User: A phenylalanine on a helix, beside a pair of leucines and a short strand, marks this site on a bacterial DNA methyltransferase.

The target is MTKLYNLKRQKQTRRRLRRDRTKAEAILWSRLRNRQLGYKFRRQYGIGKYVVDFCCPSVKLVVELDGGIHNSPEQAIKDRRRQKFLEDLGLRVKRYLNKDVASNLDDVLKDLFKVCKDLSVGEE

The starting 64-residue minibinder is DNPEDDELLDELIRILVRLIRRGAASPEVLRRLAEILKELYRREGFPPEAFDFVEDVIDEAERQ

How do they meet?

Advisor: The binder's first helix lies against target Phe85 and Leu89, while its third meets the strand from Tyr45 to Ile47. Every structure here is computed, as is every verdict on whether binding rises, falls or holds. Each mutant is compared with the baseline, the best design so far, which stays in place unless I name a replacement.

User: What happens with binder aspartate 6 to glutamate, phenylalanine 53 to histidine and aspartate 56 to lysine together?

Advisor: Asp6 touches target Lys49, Phe53 rests on Tyr45, Ile47, Leu89 and Leu91, and Asp56 bonds with Arg42 and Tyr45. The mutant is far less likely to bind, by the model, and has no reliable placement. A polar ring among greasy residues and a positive charge facing Arg42 are both plausible causes.

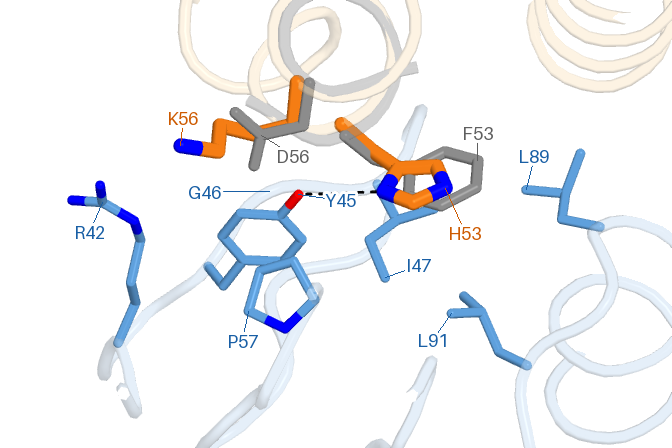
Phenylalanine 53 to histidine and aspartate 56 to lysine near target Arg42, Tyr45 and Leu89, with old side chains gray, new ones orange and target residues blue. These views use one predicted model apiece and draw its polar contacts as dashes; the text follows the consensus of the predictions, so the two can differ.

User: And tyrosine 41 to lysine?

Advisor: Tyr41, in the binder's second helix, has no lasting contact with the target. The mutation is predicted to be harmless. Lysine makes none either, which probably explains the indifference.

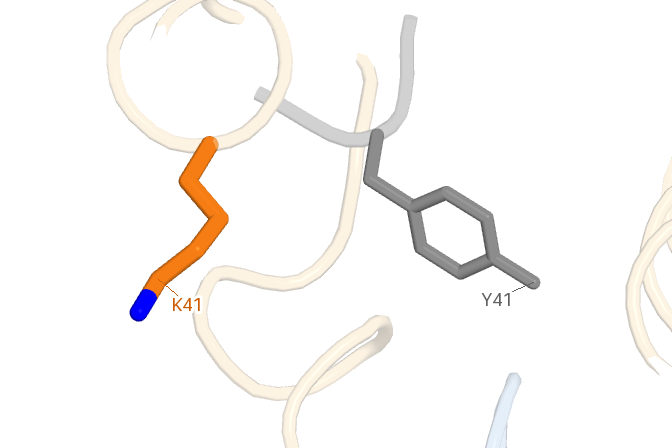
Tyrosine 41 to lysine, with the old binder overlaid on the new pose and no target residue near enough to draw.

User: What about aspartate 10 to lysine?

Advisor: This first-helix aspartate touches target Phe85 and forms a salt bridge with Lys49. The reversal is disfavored by the calculation. No dependable pose emerges, possibly because attraction to Lys49 turns into repulsion.

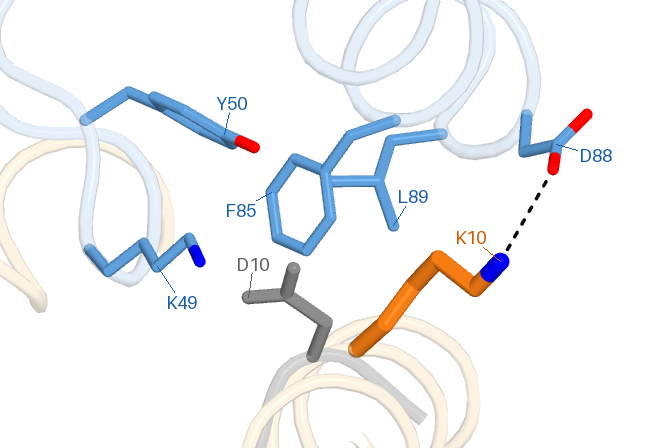
Aspartate 10 to lysine, with target Lys49 and Phe85.

User: How does arginine 14 to isoleucine fare?

Advisor: Arg14, a turn further along, leans on target Phe85 and pairs with Asp88. The mutant outperforms in silico and becomes the baseline. Isoleucine lies against Phe85, Asp88 and Leu89, though binder Asp6 loses its packing on Lys49. Covering this hydrophobic surface seems worth more than the salt bridge.

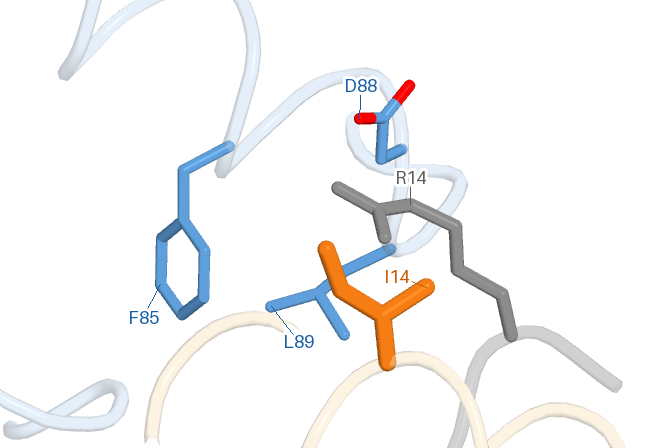
Arginine 14 to isoleucine, with target Phe85, Asp88 and Leu89.

User: Next door, isoleucine 13 to tyrosine?

Advisor: Ile13 touches only target Phe85 in this baseline. The mutation is predicted to be helpful and is carried forward. Tyrosine reaches Ile47, Gly48, Phe85 and Leu89, and hydrogen-bonds to the Gly48 backbone. Its ring probably fills the space between the target's strand and helix, with the hydroxyl as an anchor.

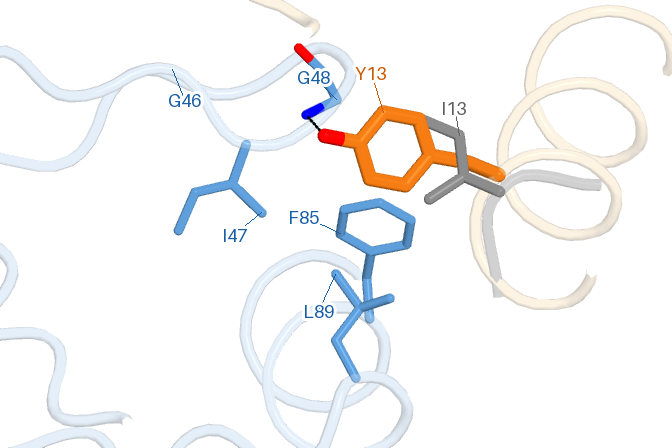
Isoleucine 13 to tyrosine, with target Ile47, Gly48, Phe85 and Leu89.

User: What does phenylalanine 46 to glutamate do?

Advisor: Phe46 sits in the loop before the binder's third helix, against target Lys49. The mutant is strongly disfavored by the calculation. Glutamate still touches Lys49 but forms no salt bridge, and binder Glu60 loses its own with target Lys60. The ring may be needed to hold the loop in shape.

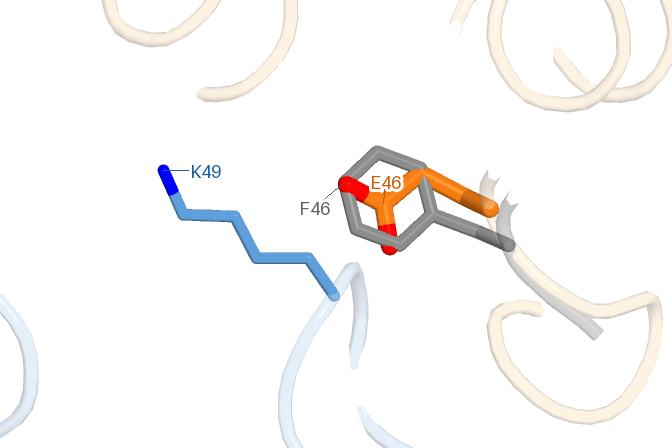
Phenylalanine 46 to glutamate, with target Lys49.

User: And alanine 50 to glutamine?

Advisor: Ala50, early in the third helix, nestles against target Gly48, and their backbones share a hydrogen bond. The mutant performs about equally in silico. That bond survives, and glutamine adds bonds to the backbones of target Gly48 and Tyr50. These may merely replace bonds to water.

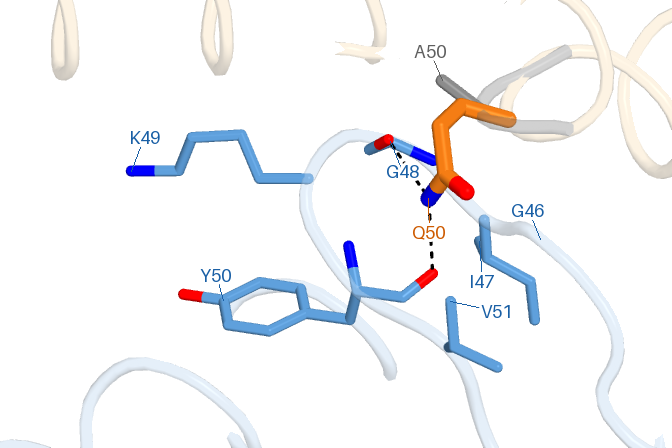
Alanine 50 to glutamine, with target Gly48 and Tyr50.

User: Suppose alanine 50 to serine comes with aspartate 6 to glutamate?

Advisor: Ala50 holds target Gly48 as before, and Asp6 only grazes Lys49. The pair is predicted to be neutral. Glu6 gains a salt bridge with Lys49, while Ser50 keeps the Gly48 contacts and adds a hydrogen bond. The backbone bond at position 50, common to all these versions, may matter more than the side chain.

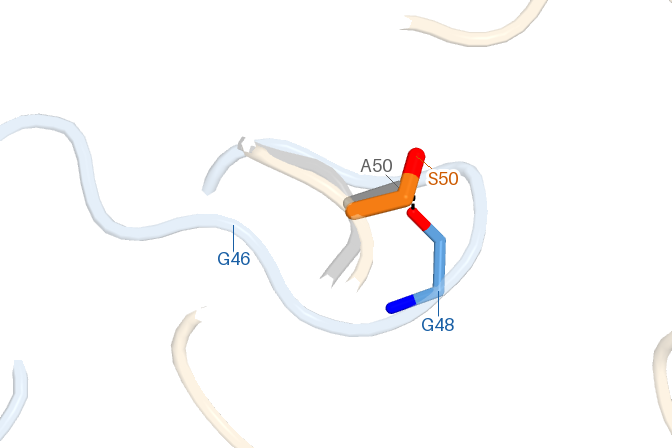
Alanine 50 to serine, with target Gly46 and Gly48.

User: What about phenylalanine 53 to tyrosine?

Advisor: Phe53 lies among target Tyr45, Ile47, Leu89 and Leu91, with a backbone bond to Gly46. The mutant underperforms in silico. Tyrosine keeps these contacts, so they do not explain the drop, although a hydroxyl could be mildly awkward in such greasy surroundings.

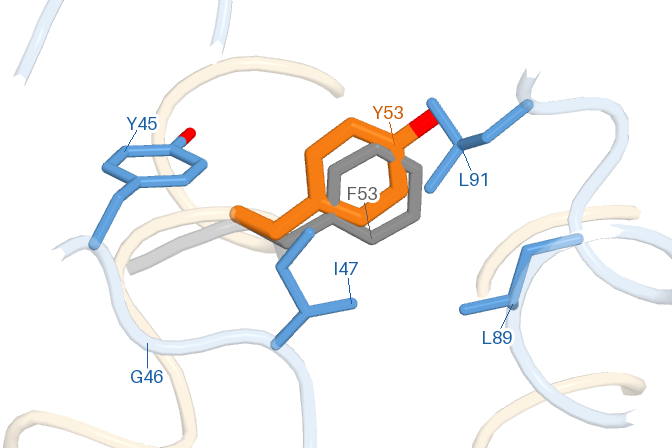
Phenylalanine 53 to tyrosine, with target Tyr45, Ile47, Leu89 and Leu91.

User: How about aspartate 10 to isoleucine, arginine 21 to valine and phenylalanine 46 to aspartate?

Advisor: Asp10 touches target Lys49 and Phe85, Arg21 bonds to the Leu89 backbone near Lys60, and Phe46 rests on Lys49. The combination is predicted to be very harmful. Ile10 keeps only Phe85, Val21 loses contact, Asp46 hardly reaches Lys49, and binder Glu60 loses its salt bridge. Blame cannot be assigned, though the result echoes the earlier acid at position 46.

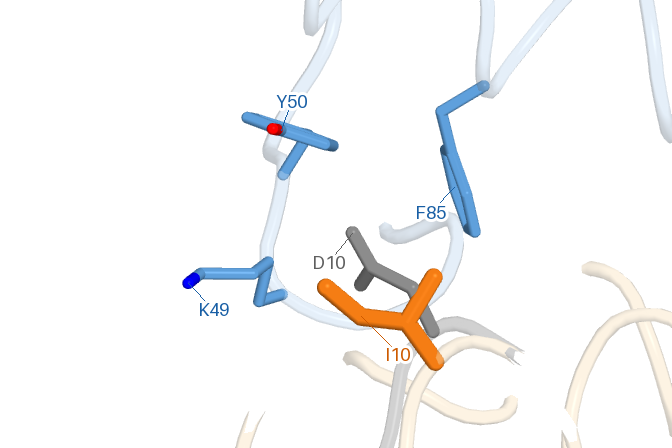
Aspartate 10 to isoleucine, with target Lys49 and Phe85.

User: And phenylalanine 53 to threonine?

Advisor: The ring spans target Tyr45, Ile47, Leu89 and Leu91. By the model, this mutant is much less likely to bind. Threonine adds a hydrogen bond to Gly46 but misses both leucines, and binder Glu60 again parts from target Lys60. It is probably too small to fill the hydrophobic hollow.

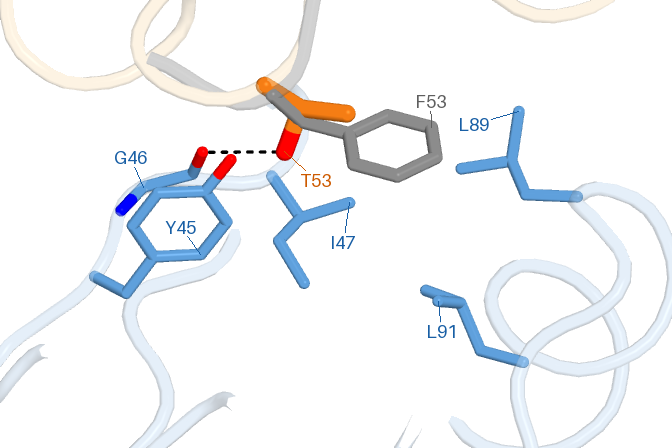
Phenylalanine 53 to threonine, with target Gly46, Leu89 and Leu91.

User: What follows from isoleucine 14 to aspartate?

Advisor: Ile14 covers target Phe85, Asp88 and Leu89. The calculation heavily disfavors the mutation. Aspartate retains only Leu89, so it likely gives up hydrophobic packing while bringing a negative charge toward Asp88.

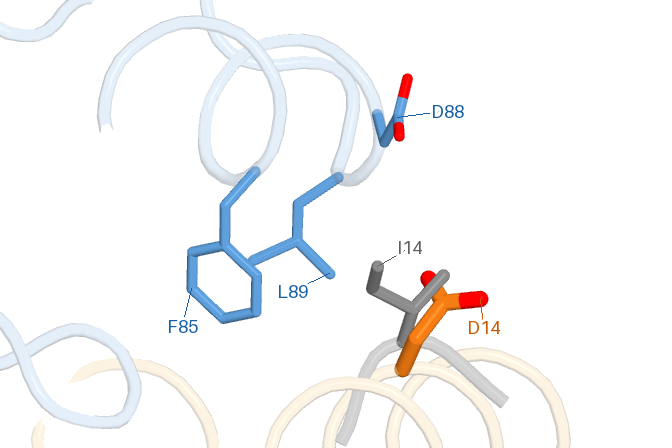
Isoleucine 14 to aspartate, with target Phe85, Asp88 and Leu89.

User: What of glutamate 49 to glutamine, aspartate 59 to glutamate and glutamate 60 to methionine?

Advisor: The binder's loop residue Glu49 brushes target Gly46, and Asp59 has no stable contact. Glu60 pairs with target Lys60 but sits near the like-charged Glu123. This mutant is favored by the calculation and becomes the baseline. Gln49 bonds to the Gln44 backbone, Met60 rests on Pro57, Glu59 stays clear, and binder Asp56 now packs against Tyr45. New packing and less repulsion may both help, but no mutation can be credited alone.

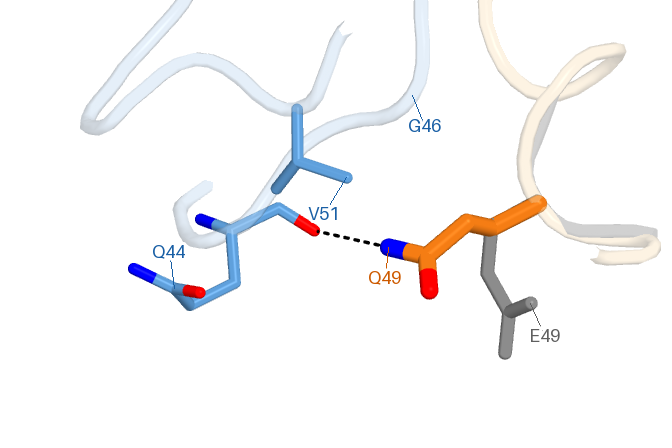
Glutamate 49 to glutamine, with target Gln44, Gly46 and Val51.

User: And arginine 21 to glutamate with alanine 34 to lysine?

Advisor: Arg21 bonds to the backbone of target Leu89 but presses against the equally positive Lys60. Ala34, in the second helix, is off the interface. The mutant is more likely to bind, by the model, and both mutations are kept. Glu21 forms a salt bridge with Lys60, Lys34 makes no contact, and binder Gln49 loses its bond to Gln44. Turning repulsion into attraction is a plausible reason, though the two mutations are not separated.

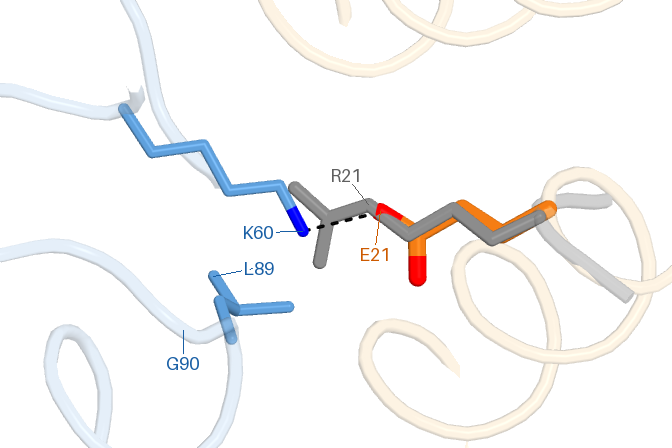
Arginine 21 to glutamate, with target Lys60 and Leu89.

User: What about aspartate 56 to asparagine?

Advisor: In the third helix, Asp56 forms a salt bridge with target Arg42, hydrogen-bonds to Tyr45 and touches Pro57. The mutation is predicted to be harmful. Asparagine keeps only Pro57, and binder Gln49 and Met60 lose their packing. Since the two side chains are similar in size, the charge probably matters.

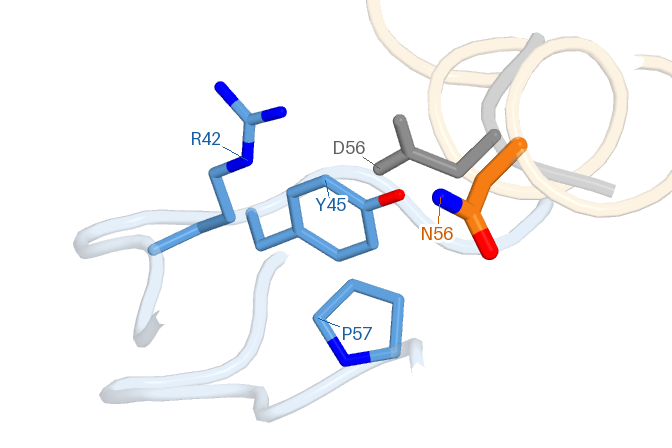
Aspartate 56 to asparagine, with target Arg42, Tyr45 and Pro57.

User: And glutamate 21 to alanine with aspartate 56 to serine?

Advisor: These acids pair with target Lys60 and Arg42, respectively. The mutant underperforms in silico. Ala21 has no stable contact, while Ser56 keeps Tyr45 and Pro57 but not Arg42. Either missing salt bridge could be responsible.

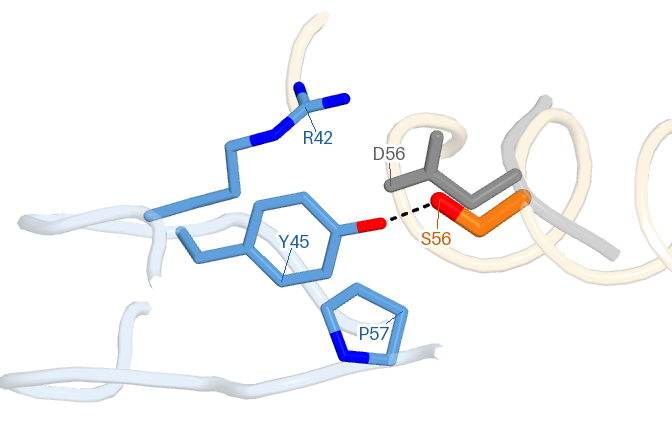
Aspartate 56 to serine, with target Arg42, Tyr45 and Pro57.

User: How do glutamine 49 to lysine and aspartate 56 to isoleucine fare?

Advisor: Gln49 rests on target Gly46 and Val51, and Asp56 engages Arg42, Tyr45 and Pro57. The pair is disfavored by the calculation. The binder's new lysine touches Tyr45 and Val51 and bonds to the Gln44 backbone, but Ile56 keeps only Pro57, and binder Tyr13 slips off Ile47. This fits a need for the acid at 56, without clearing the lysine.

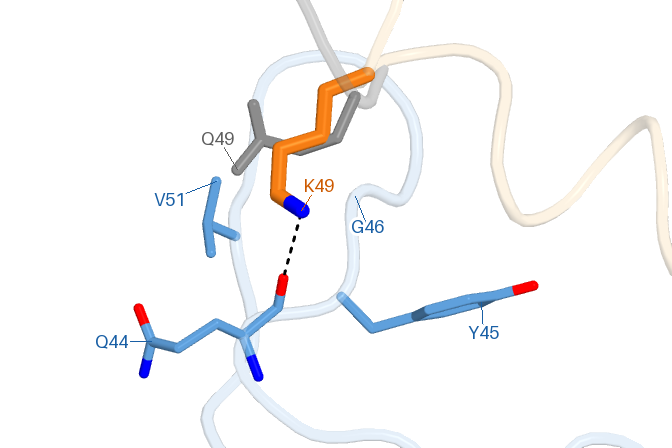
Glutamine 49 to lysine, with target Gln44, Tyr45 and Val51.

User: What about glutamate 7 to arginine with phenylalanine 53 to tyrosine?

Advisor: Glu7, in the first helix, has no lasting target contact, and Phe53 occupies its usual hollow. The mutant is about as likely to bind as the baseline, by the model. Arg7 stays clear, and Tyr53 preserves the ring's contacts. These do not explain why tyrosine is tolerated now, and either Arg7 or the changed baseline could contribute.

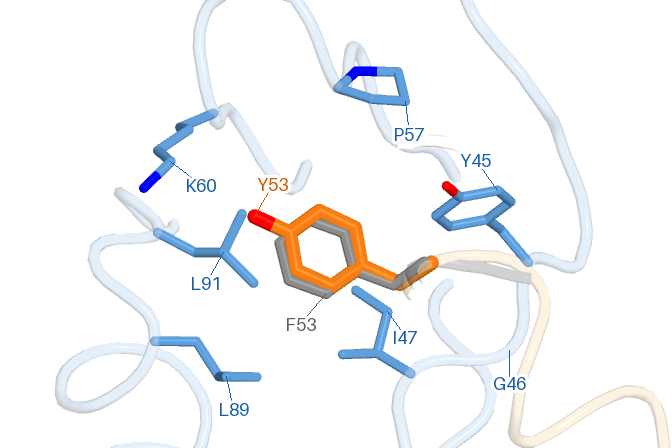
Phenylalanine 53 to tyrosine, with target Tyr45, Ile47, Leu89 and Leu91.

User: And valine 29 to glutamate, phenylalanine 46 to tyrosine and phenylalanine 53 to tyrosine?

Advisor: Val29, in the second helix, is off the interface, Phe46 touches target Lys49, and Phe53 sits between Tyr45 and the leucines. The mutant falls far behind in silico, with no trustworthy pose. Tyrosine 53 has cost less elsewhere, so the other mutations may disturb the binder's fold, but the cause is unresolved.

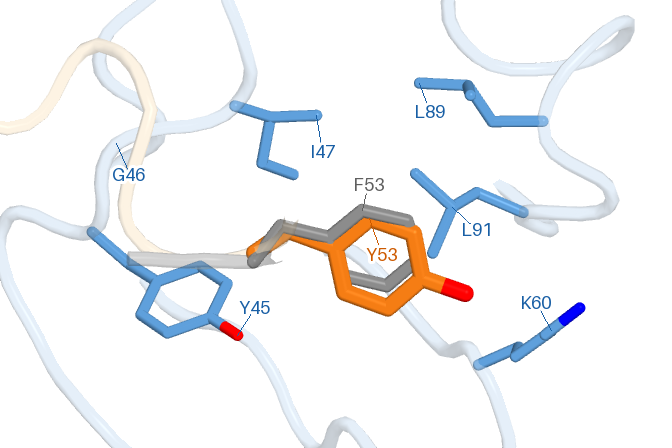
Phenylalanine 53 to tyrosine, overlaid on the earlier design's pose, with target Tyr45, Ile47 and Leu89.

User: Which design comes out best overall?

Advisor: It is the baseline carrying Tyr13, Ile14, Glu21, Lys34, Gln49, Glu59 and Met60. It is far more likely to bind than the start, by the model, and its interface is confidently predicted.

Its sequence is DNPEDDELLDELYIILVRLIERGAASPEVLRRLKEILKELYRREGFPPQAFDFVEDVIEMAERQ

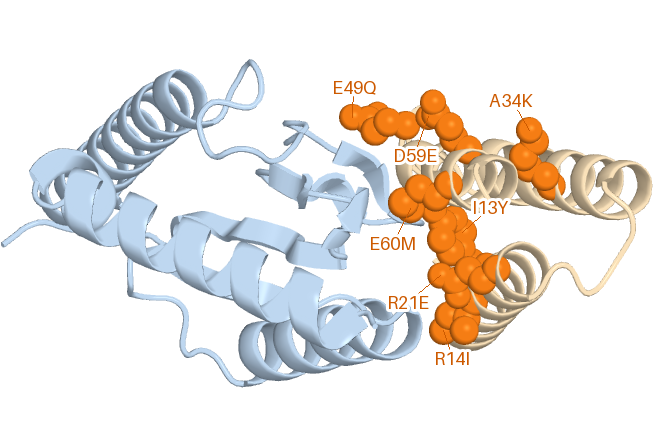
The whole final complex, with the target pale blue, the binder pale orange and side chains that differ from the start as orange spheres.

User: What does this target want from a binder?

Advisor: The predictions favor a hydrophobic center over target Ile47, Phe85, Leu89 and Leu91, supplied by tyrosine at binder position 13, isoleucine at 14 and phenylalanine at 53. Backbone bonds from positions 50 and 53 hold target Gly48 and Gly46, and position 50 tolerates some variety.

Around that center, they favor acids facing the target's positive residues: binder Asp10 for Lys49, Asp56 for Arg42 and, on less direct evidence, Glu21 for Lys60. Phenylalanine suits loop position 46, while Gln49 and Met60 have support only as part of a group.

The calculations argue against a positive charge at 10, an acid at 14 or 46, a small polar residue at 53 and loss of the charge at 56. Extra hydrogen bonds or salt bridges do not reliably bring a predicted gain, especially when they displace hydrophobic packing.